Editing a minibinder against an Lrp/AsnC family regulator

The target is an Lrp/AsnC family transcriptional regulator from Antarcticimicrobium.

Target sequence: MLDDTDRRLLRHLQADPAQSVADLARASGVAASKAYKRLERLEAAGVLKGQRAVIDWRALGYAVEVSLRVSLDKTEPRAFDEFIAVAREVPEVSEIQTFLGRVDVRLTVLARDMRHYQEIYRSRILTLPHIVDVEALMHVTTIKDVEALPL

Starting binder sequence: MSAREILREAIEFFNEFEEDAERKKFNFRLYRNFYKMTVEFYLQLADGNEELRDLLREHLAELEKAKNWKDVLEIIRKYKKKYLDLLGLEERED

Structure prediction before any mutation:
């Protein structure tokens, strides 16, 4: 699927995403024209999804981060779809993940302070359909957050 | 945040909790989780004020035992009074 050239390009791209394609090609030991074609192919195939700014939420005034672990009514066939349809529209929910097991969905909620979290929870979380149980976990510290793939 | 600021904010929050509980506005388990989280949050903010921290710990311990809306209402009213008393002492130090 991915060959050695593709892996070298992706490895160096992860290390320095802002570099030019020419510099990336040089670092990867490939001709610039080959690097351009390979990156285009990887992007078209959905392997390279793009680039995005990574912003520190706390620097923007978000002091409260909560992980909500949600269990849904498994006797209702539409519970998951209806829950997700509403949950994905909540702007302060930054991540939604699904699981197999006791916990069905995890939501990450970002808020400026406790008052703002209270407003989000009352107006947007407590009203979500089909909830059987919620466990709220207040984020304290992130110890490891590695986005670099082992290539 | 100062202890006075924490107490003022918490009392407003517990007033809203009391209103919600009287109306049974939400699913009880979701409501109790939200209430518990709120007390835990203020406990974390109260670093350096052991009297307030002790009160919040006691509050949280009783909330863990609450099984229904009646239990929660009794707890809210009990601790709201205690927070108001403590706020009165803190404001006298102004």
């Amino acid at each position: 699927m991915l060959d050695d050239t593709d892996r070298r390009l992706l490895r160096h791209l992860q290390a320095d995403p802002a570099q030019s394609v020419a510099d990336l090609a040089r670092a990867s030991g490939v001709a610039a024209s080959k690097a351009y074609k390979r990156l285009e192919r990887l992007e078209a195939a959905g392997v390279l999804k793009g680039q995005r700014a990574v912003i520190d939420w706390r620097a923007l005034g978000y002091a409260v981060e909560v992980s909500l672990r949600v269990s849904l009514d498994k006797t209702e066939p539409r519970a998951f779809d209806e829950f997700i349809a509403v949950a994905r529209e909540v702007p302060e929910v930054s991540e939604i993940q699904t699981f197999l097991g006791r916990v069905d969905v995890r939501l990450t909620v970002l808020a400026r302070d406790m008052r703002h979290y209270q407003e989000i929870y009352r107006s947007r979380i407590l009203t979500l359909p089909h909830i059987v149980d919620v466990e709220a976990l207040m984020h304290v510290t992130t110890i490891k957050d590695v986005e670099a793939l082992p290539l | 945040m100062s202890a006075r600021e924490i107490l003022r904010e918490a009392i407003e929050f517990f007033n809203e909790f009391e209103e919600d509980a009287e109306r049974k506005k939400f699913n009880f388990r979701l409501y109790r989780n939200f209430y518990k989280m709120t007390v835990e949050f203020y406990l974390q903010l109260a670093d350096g004020n052991e009297e307030l921290r002790d009160l919040l710990r006691e509050h949280l311990a009783e909330l863990e035992k609450a099984k229904n809306w009646k239990d929660v209402l009794e707890i809210i009213r009990k601790y709201k009074k205690k927070y108001l008393d403590l706020l009165g002492l803190e404001e006298r130090e102004d």

Every structure and outcome here reflects how a computer model sees the interface, and none comes from an experiment.

Q: What happens if the starting binder, our first parent, takes F to D at position 13, F to T at position 34 and F to I at position 41?

A: Predicted affinity falls. In the parent, F13 rests on target Q118, F34 on target Q118, Y121 and R122, and F41 on target M114. The edited design cannot be placed reliably, so lost nonpolar surface is only a plausible cause. The parent stays.

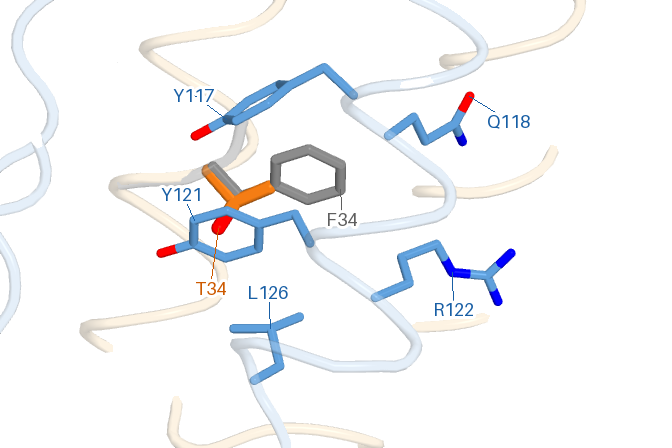
F to T at position 34, overlaid on the parent's pose, with the old side chain gray, the new one orange and target residues including Q118, Y121 and R122 blue. Each close-up shows one of several predicted models, with close polar atoms joined by dashes; the description keeps to bonds found in a majority of the models.

Q: What about R to M at position 29, L to F at position 30 and Y to L at position 42?

A: This design is expected to be a weaker binder and is dropped. The parent's R29 forms a salt bridge with target D133, L30 nestles among target L126, I131, D133 and V134, and Y42 grazes target M114. Methionine cannot supply that charge pair, but the new contacts are too uncertain to read.

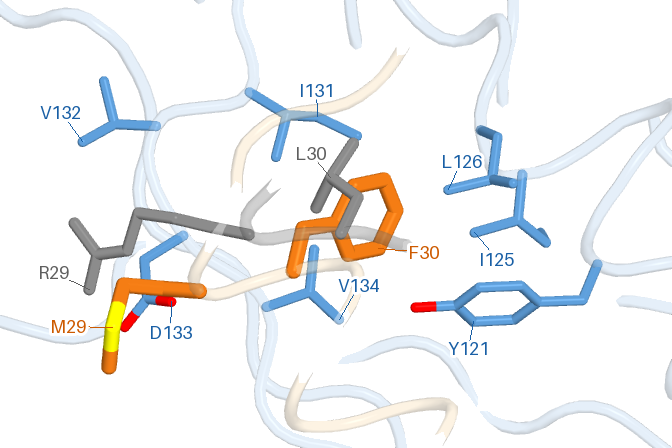
L to F at position 30 and R to M at position 29, near target L126, I131 and D133.

Q: Suppose we make F to Y at position 26 and Y to L at position 42?

A: The pair is predicted to be tolerated, without gain, and is not kept. In the binder's loop, F26 lies against target R122 and L126, whereas Y26 retains only L126. Binder position 42 gives up a marginal touch on target M114, which apparently matters little.

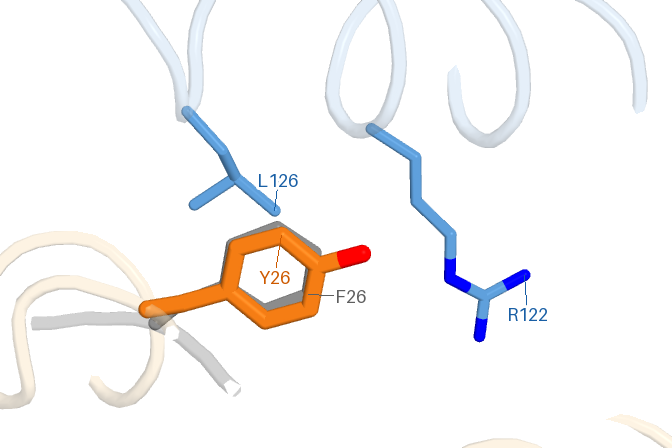
F to Y at position 26, beside target R122 and L126.

Q: How does the first helix take E to I at position 9, F to Y at position 13 and D to N at position 20?

A: The modelled interaction gets weaker, so the parent stands. Its E9 only brushes target R115, F13 meets target Q118, and D20 pairs with target R122. Neutral asparagine forfeits that salt bridge, a possible cause, though no dependable structure emerges to check.

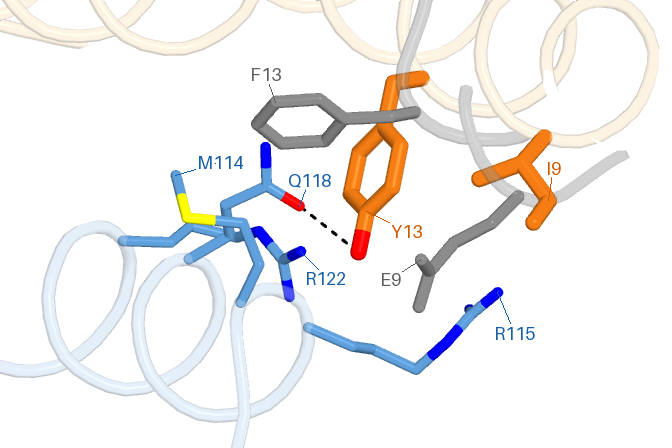
F to Y at position 13 and E to I at position 9, near target R115 and Q118.

Q: How does the second helix take F to L at position 34 and M to I at position 37?

A: Predicted affinity rises sharply, and this design becomes the parent. Binder L34 keeps the old ring's contacts with target Q118, Y121 and R122 and adds Y117. Where binder M37 touches target Y117 and A136, I37 settles on the target's strand residues V66, A136 and M138. Elsewhere, binder F13 reaches target M114, binder F17 meets target Q118, and the backbone of binder L30 hydrogen bonds to target Y121. The compact, branched side chains may seat the helix better, though neither edit can be credited alone.

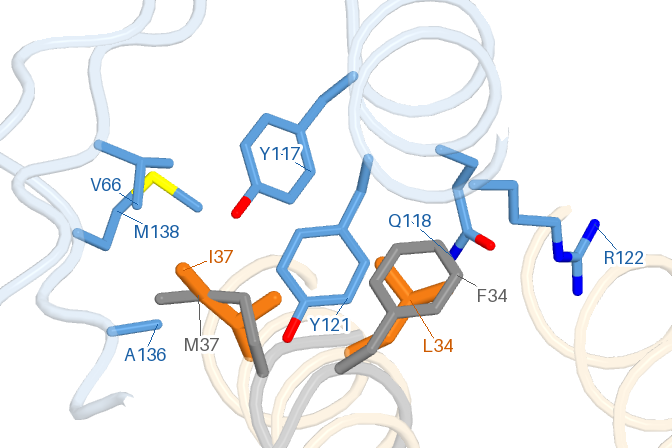
M to I at position 37 and F to L at position 34, with target V66, Y117, Y121 and M138.

Q: On this parent, what follows from F to W at position 13 and E to S at position 16?

A: The edits are predicted to be severely damaging and are discarded. Binder W13 keeps target R115 and Q118 but loses M114. Binder E16's salt bridges to target R115 and R122 give way to a serine hydrogen bond with R122, and binder L34 loses its contact with that arginine. Packing and charge pairing probably suffer together.

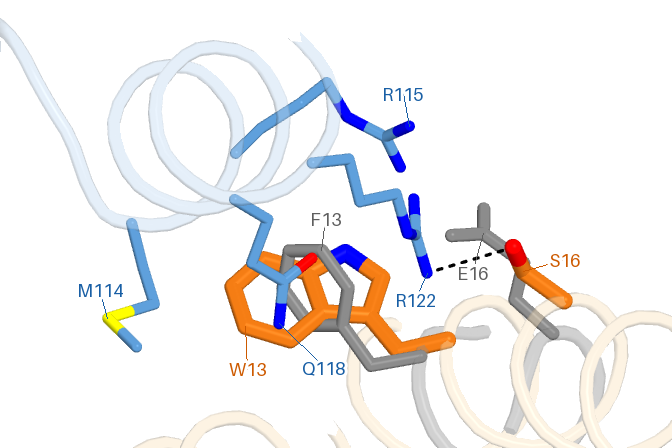
F to W at position 13 and E to S at position 16, with target M114, R115 and R122.

Q: And L to F at position 30 with N to L at position 33?

A: The design is inferior by the score. Binder F30 keeps most of leucine's contacts but loses target D133. Binder N33's hydrogen bond to the backbone of target V134 is exchanged for packing on V134, E135 and A136. Either change could be responsible, and neither is kept.

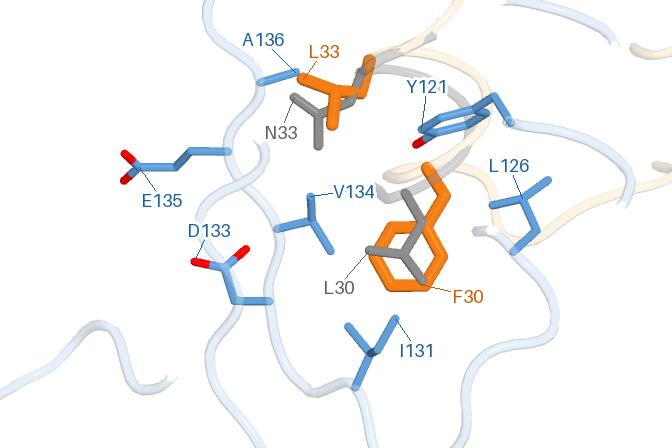
L to F at position 30 and N to L at position 33, by target I131, V134 and A136.

Q: What comes of N to R at position 33 and I to M at position 37?

A: Predicted affinity falls, leaving the parent in place. Binder R33 keeps the bond to target V134 and adds a salt bridge to D133, while binder M37 adds target M114 and Y117 to isoleucine's partners. Binder F17 and Y31 lose target Q118 and R122, respectively, but overall the contacts do not explain the decline.

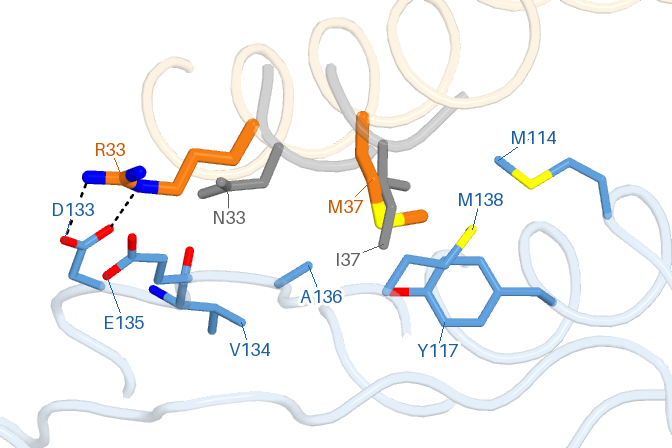
I to M at position 37 and N to R at position 33, with target Y117, D133 and M138.

Q: Where do I to L at position 6, F to L at position 13 and L to F at position 30 lead?

A: The modelled interaction weakens, and the parent remains. Binder position 6 has no lasting target contact either way, L13 keeps phenylalanine's partners, and F30 adds target V132. Binder Y31's hydrogen bond to target R122 goes, but no clear cause stands out.

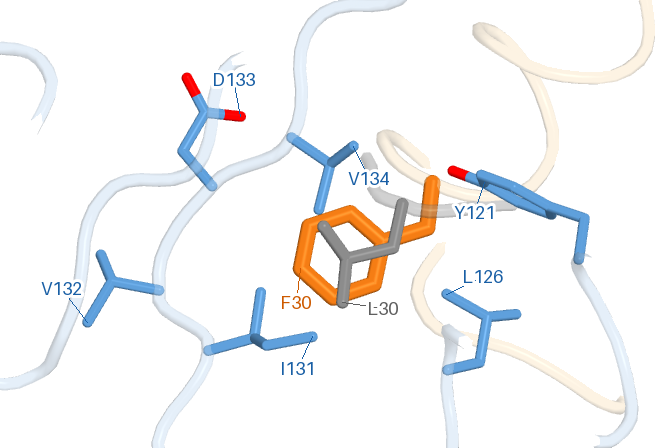
L to F at position 30, among target L126, I131, V132 and V134.

Q: What if we combine R to P at position 29 with N to L at position 33?

A: Predicted affinity holds about level, and the parent is retained. Binder P29 abandons the salt bridge to target D133, and binder L33 again trades a hydrogen bond for packing along target V134 to A136. The contacts of binder F17 and Y31 also vanish. These interactions seem dispensable, or else the new packing compensates.

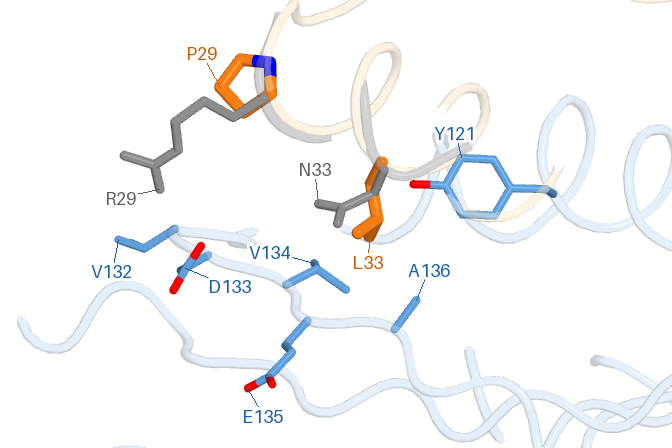
N to L at position 33 and R to P at position 29, along target D133 to A136.

Q: How about E to K at position 12, F to L at position 13 and F to Y at position 17?

A: A weaker binder is expected, so the edits are dropped. Binder L13 and Y17 keep the old partners, while K12 loses a faint contact with target R115. Binder T38 and Y31 lose hydrogen bonds to target Q118 and R122, respectively. New packing on target M114 and a bond from binder E16 to target Q118 apparently fail to compensate.

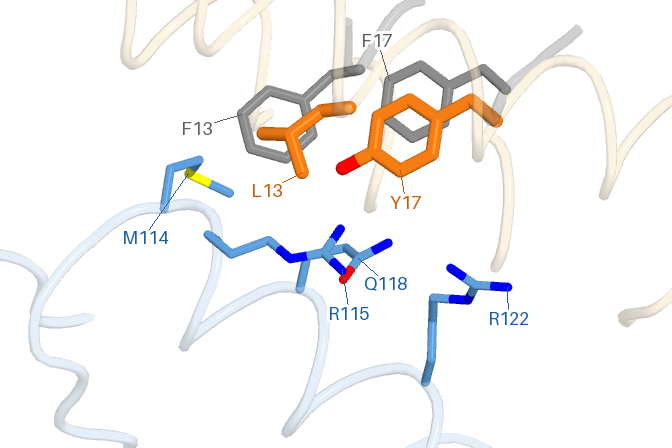
F to L at position 13 and F to Y at position 17, near target M114, R115 and Q118.

Q: What is the effect of D to Y at position 20, R to I at position 29 and L to F at position 30?

A: Together they are predicted to be damaging and are not kept. Binder Y20 packs against and hydrogen bonds to target R122 in place of a salt bridge, I29 merely skims target D133, and F30 gains packing on target Y121 while losing D133. Removing charge pairs on both the target's helix and its strand may be costly.

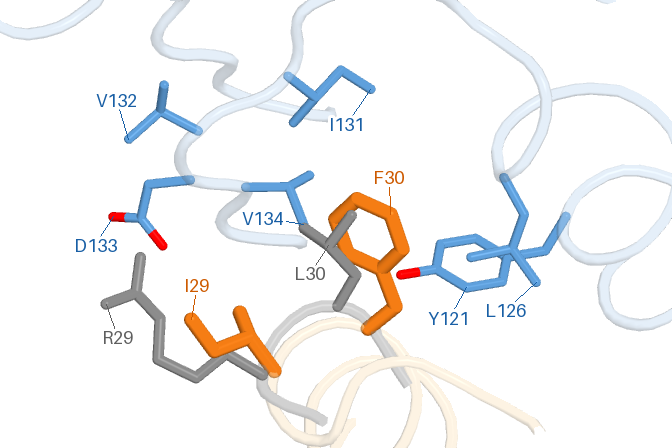
L to F at position 30 and R to I at position 29, with target Y121, L126 and D133.

Q: Suppose the edits are E to R at position 16 and F to L at position 17?

A: By the score, this design is inferior to the parent, which stays. Binder R16 replaces salt bridges to target R115 and R122 with a positive charge near R122, probably a repulsive arrangement. The binder's shorter L17 no longer holds target Q118.

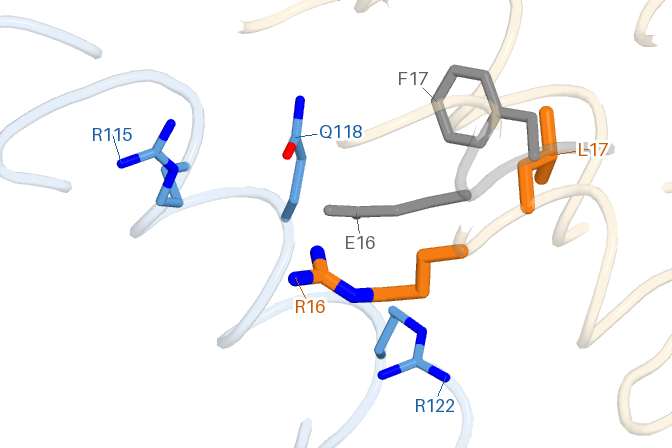
E to R at position 16 and F to L at position 17, facing target R115, Q118 and R122.

Q: What do F to D at position 13 and T to Y at position 38 do?

A: Predicted affinity falls steeply, and both are discarded. The parent's F13 covers target M114, R115 and Q118, and its T38 hydrogen bonds to that same Q118. Aspartate removes the nonpolar cover and tyrosine may crowd the site, but without a trustworthy pose this is conjecture.

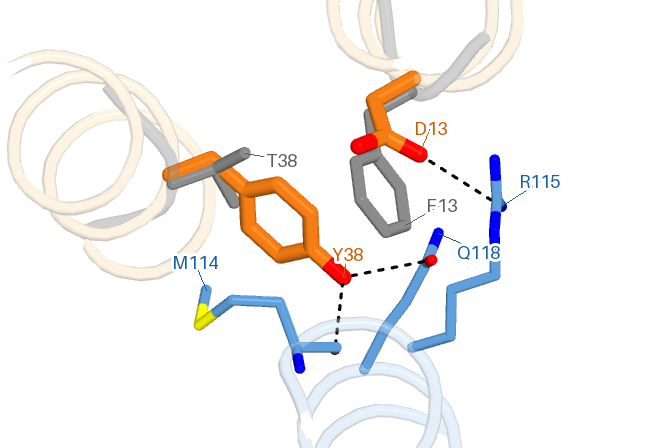
T to Y at position 38 and F to D at position 13, near target M114, R115 and Q118.

Q: And F to L at position 13, R to W at position 29 and L to M at position 34?

A: The modelled interaction gets weaker, so the parent continues. Binder L13 keeps the same neighbours, W29 loses the salt bridge to target D133 without finding another partner, and M34 loses target Y117. Leucine may fit position 34 better, though its effect is not isolated.

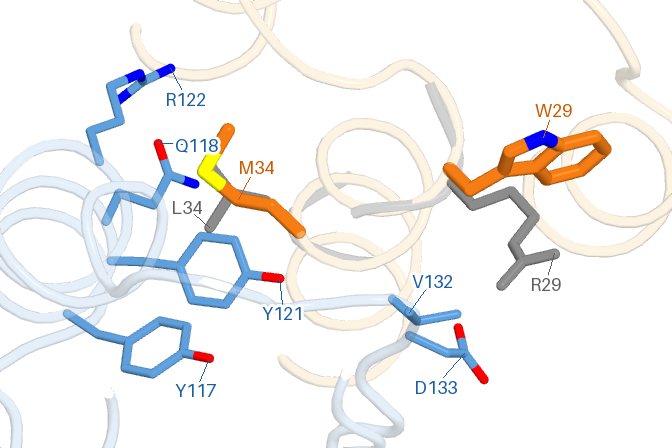
L to M at position 34 and R to W at position 29, with target Y117, Y121 and D133.

Q: What about D to E at position 20, N to P at position 33 and F to W at position 41?

A: These edits are predicted to be advantageous, and the design becomes the parent. Binder E20 preserves the salt bridge to target R122. Binder P33 packs against target V134 instead of hydrogen bonding to it, and W41, like F41, lies on target V64, M114 and M138. With the partners unchanged, a longer acid or a broader ring may improve the fit, but the contacts cannot assign credit.

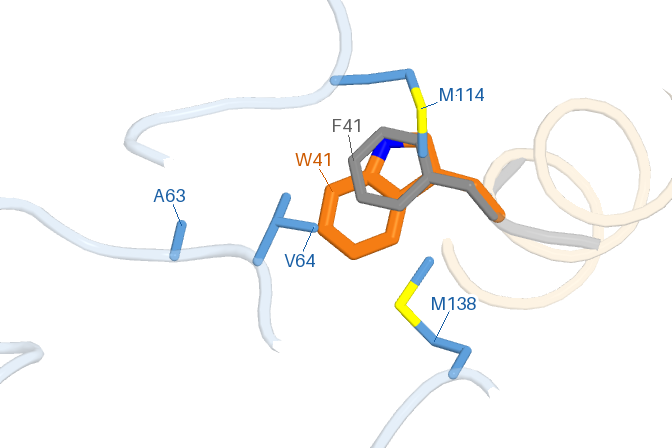
F to W at position 41, against target A63, V64, M114 and M138.

Q: From here, what happens with E to Q at position 16, L to V at position 63 and E to I at position 90?

A: The modelled interaction is about as strong as before, and the edits are not adopted. Binder positions 63 and 90 make no lasting target contact. Binder Q16 gives up the salt bridge to target R115 and leans on R122, while binder E12 pairs with target R115, perhaps covering the loss.

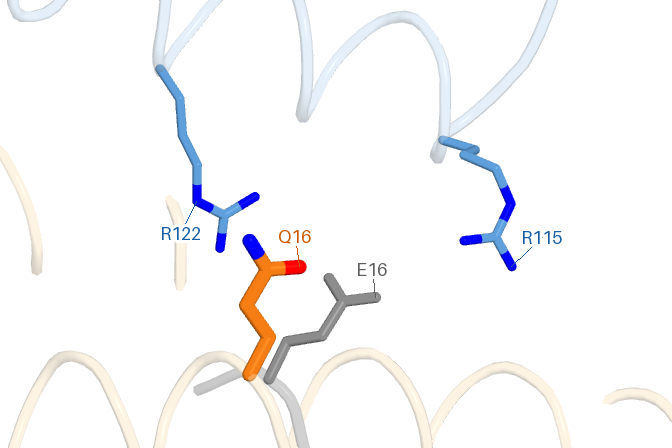
E to Q at position 16, near target R115 and R122.

The best design carries D to E at position 20, N to P at position 33, F to L at position 34, M to I at position 37 and F to W at position 41. Its interface is confidently modelled, and it is expected to be a far stronger binder than the start.

Final binder sequence: MSAREILREAIEFFNEFEEEAERKKFNFRLYRPLYKITVEWYLQLADGNEELRDLLREHLAELEKAKNWKDVLEIIRKYKKKYLDLLGLEERED

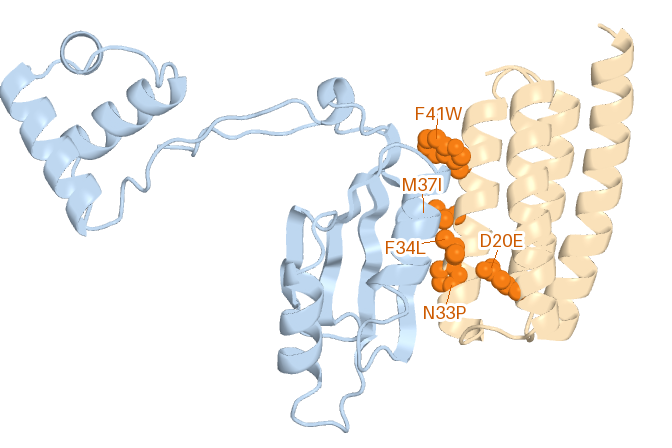
The whole final complex, with the target pale blue, the binder pale orange and side chains that differ from the start as orange spheres.

For this target, the predictions favor a nonpolar helix face spanning its helix and neighbouring strands. That means binder L30 against target L126, I131 and V134, binder L34 against target Y117 and Y121, binder I37 on target V66, A136 and M138, and an aromatic at binder position 41 over target V64 and M114. The largest predicted gain comes with L34 and I37 together. Alongside them, the predictions favor binder F13 over target M114, R115 and Q118, an acid at binder position 20 for target R122, and an acid within reach of target R115. Binder position 26 accepts either F or Y, and the polar contacts at positions 29 and 33 appear negotiable.

The predictions disfavor designs that replace binder F13, put phenylalanine at position 30, remove the charge at position 20 or set arginine at position 16 beside the target's arginines. Each of those edits comes with others, so these warnings are patterns rather than isolated effects.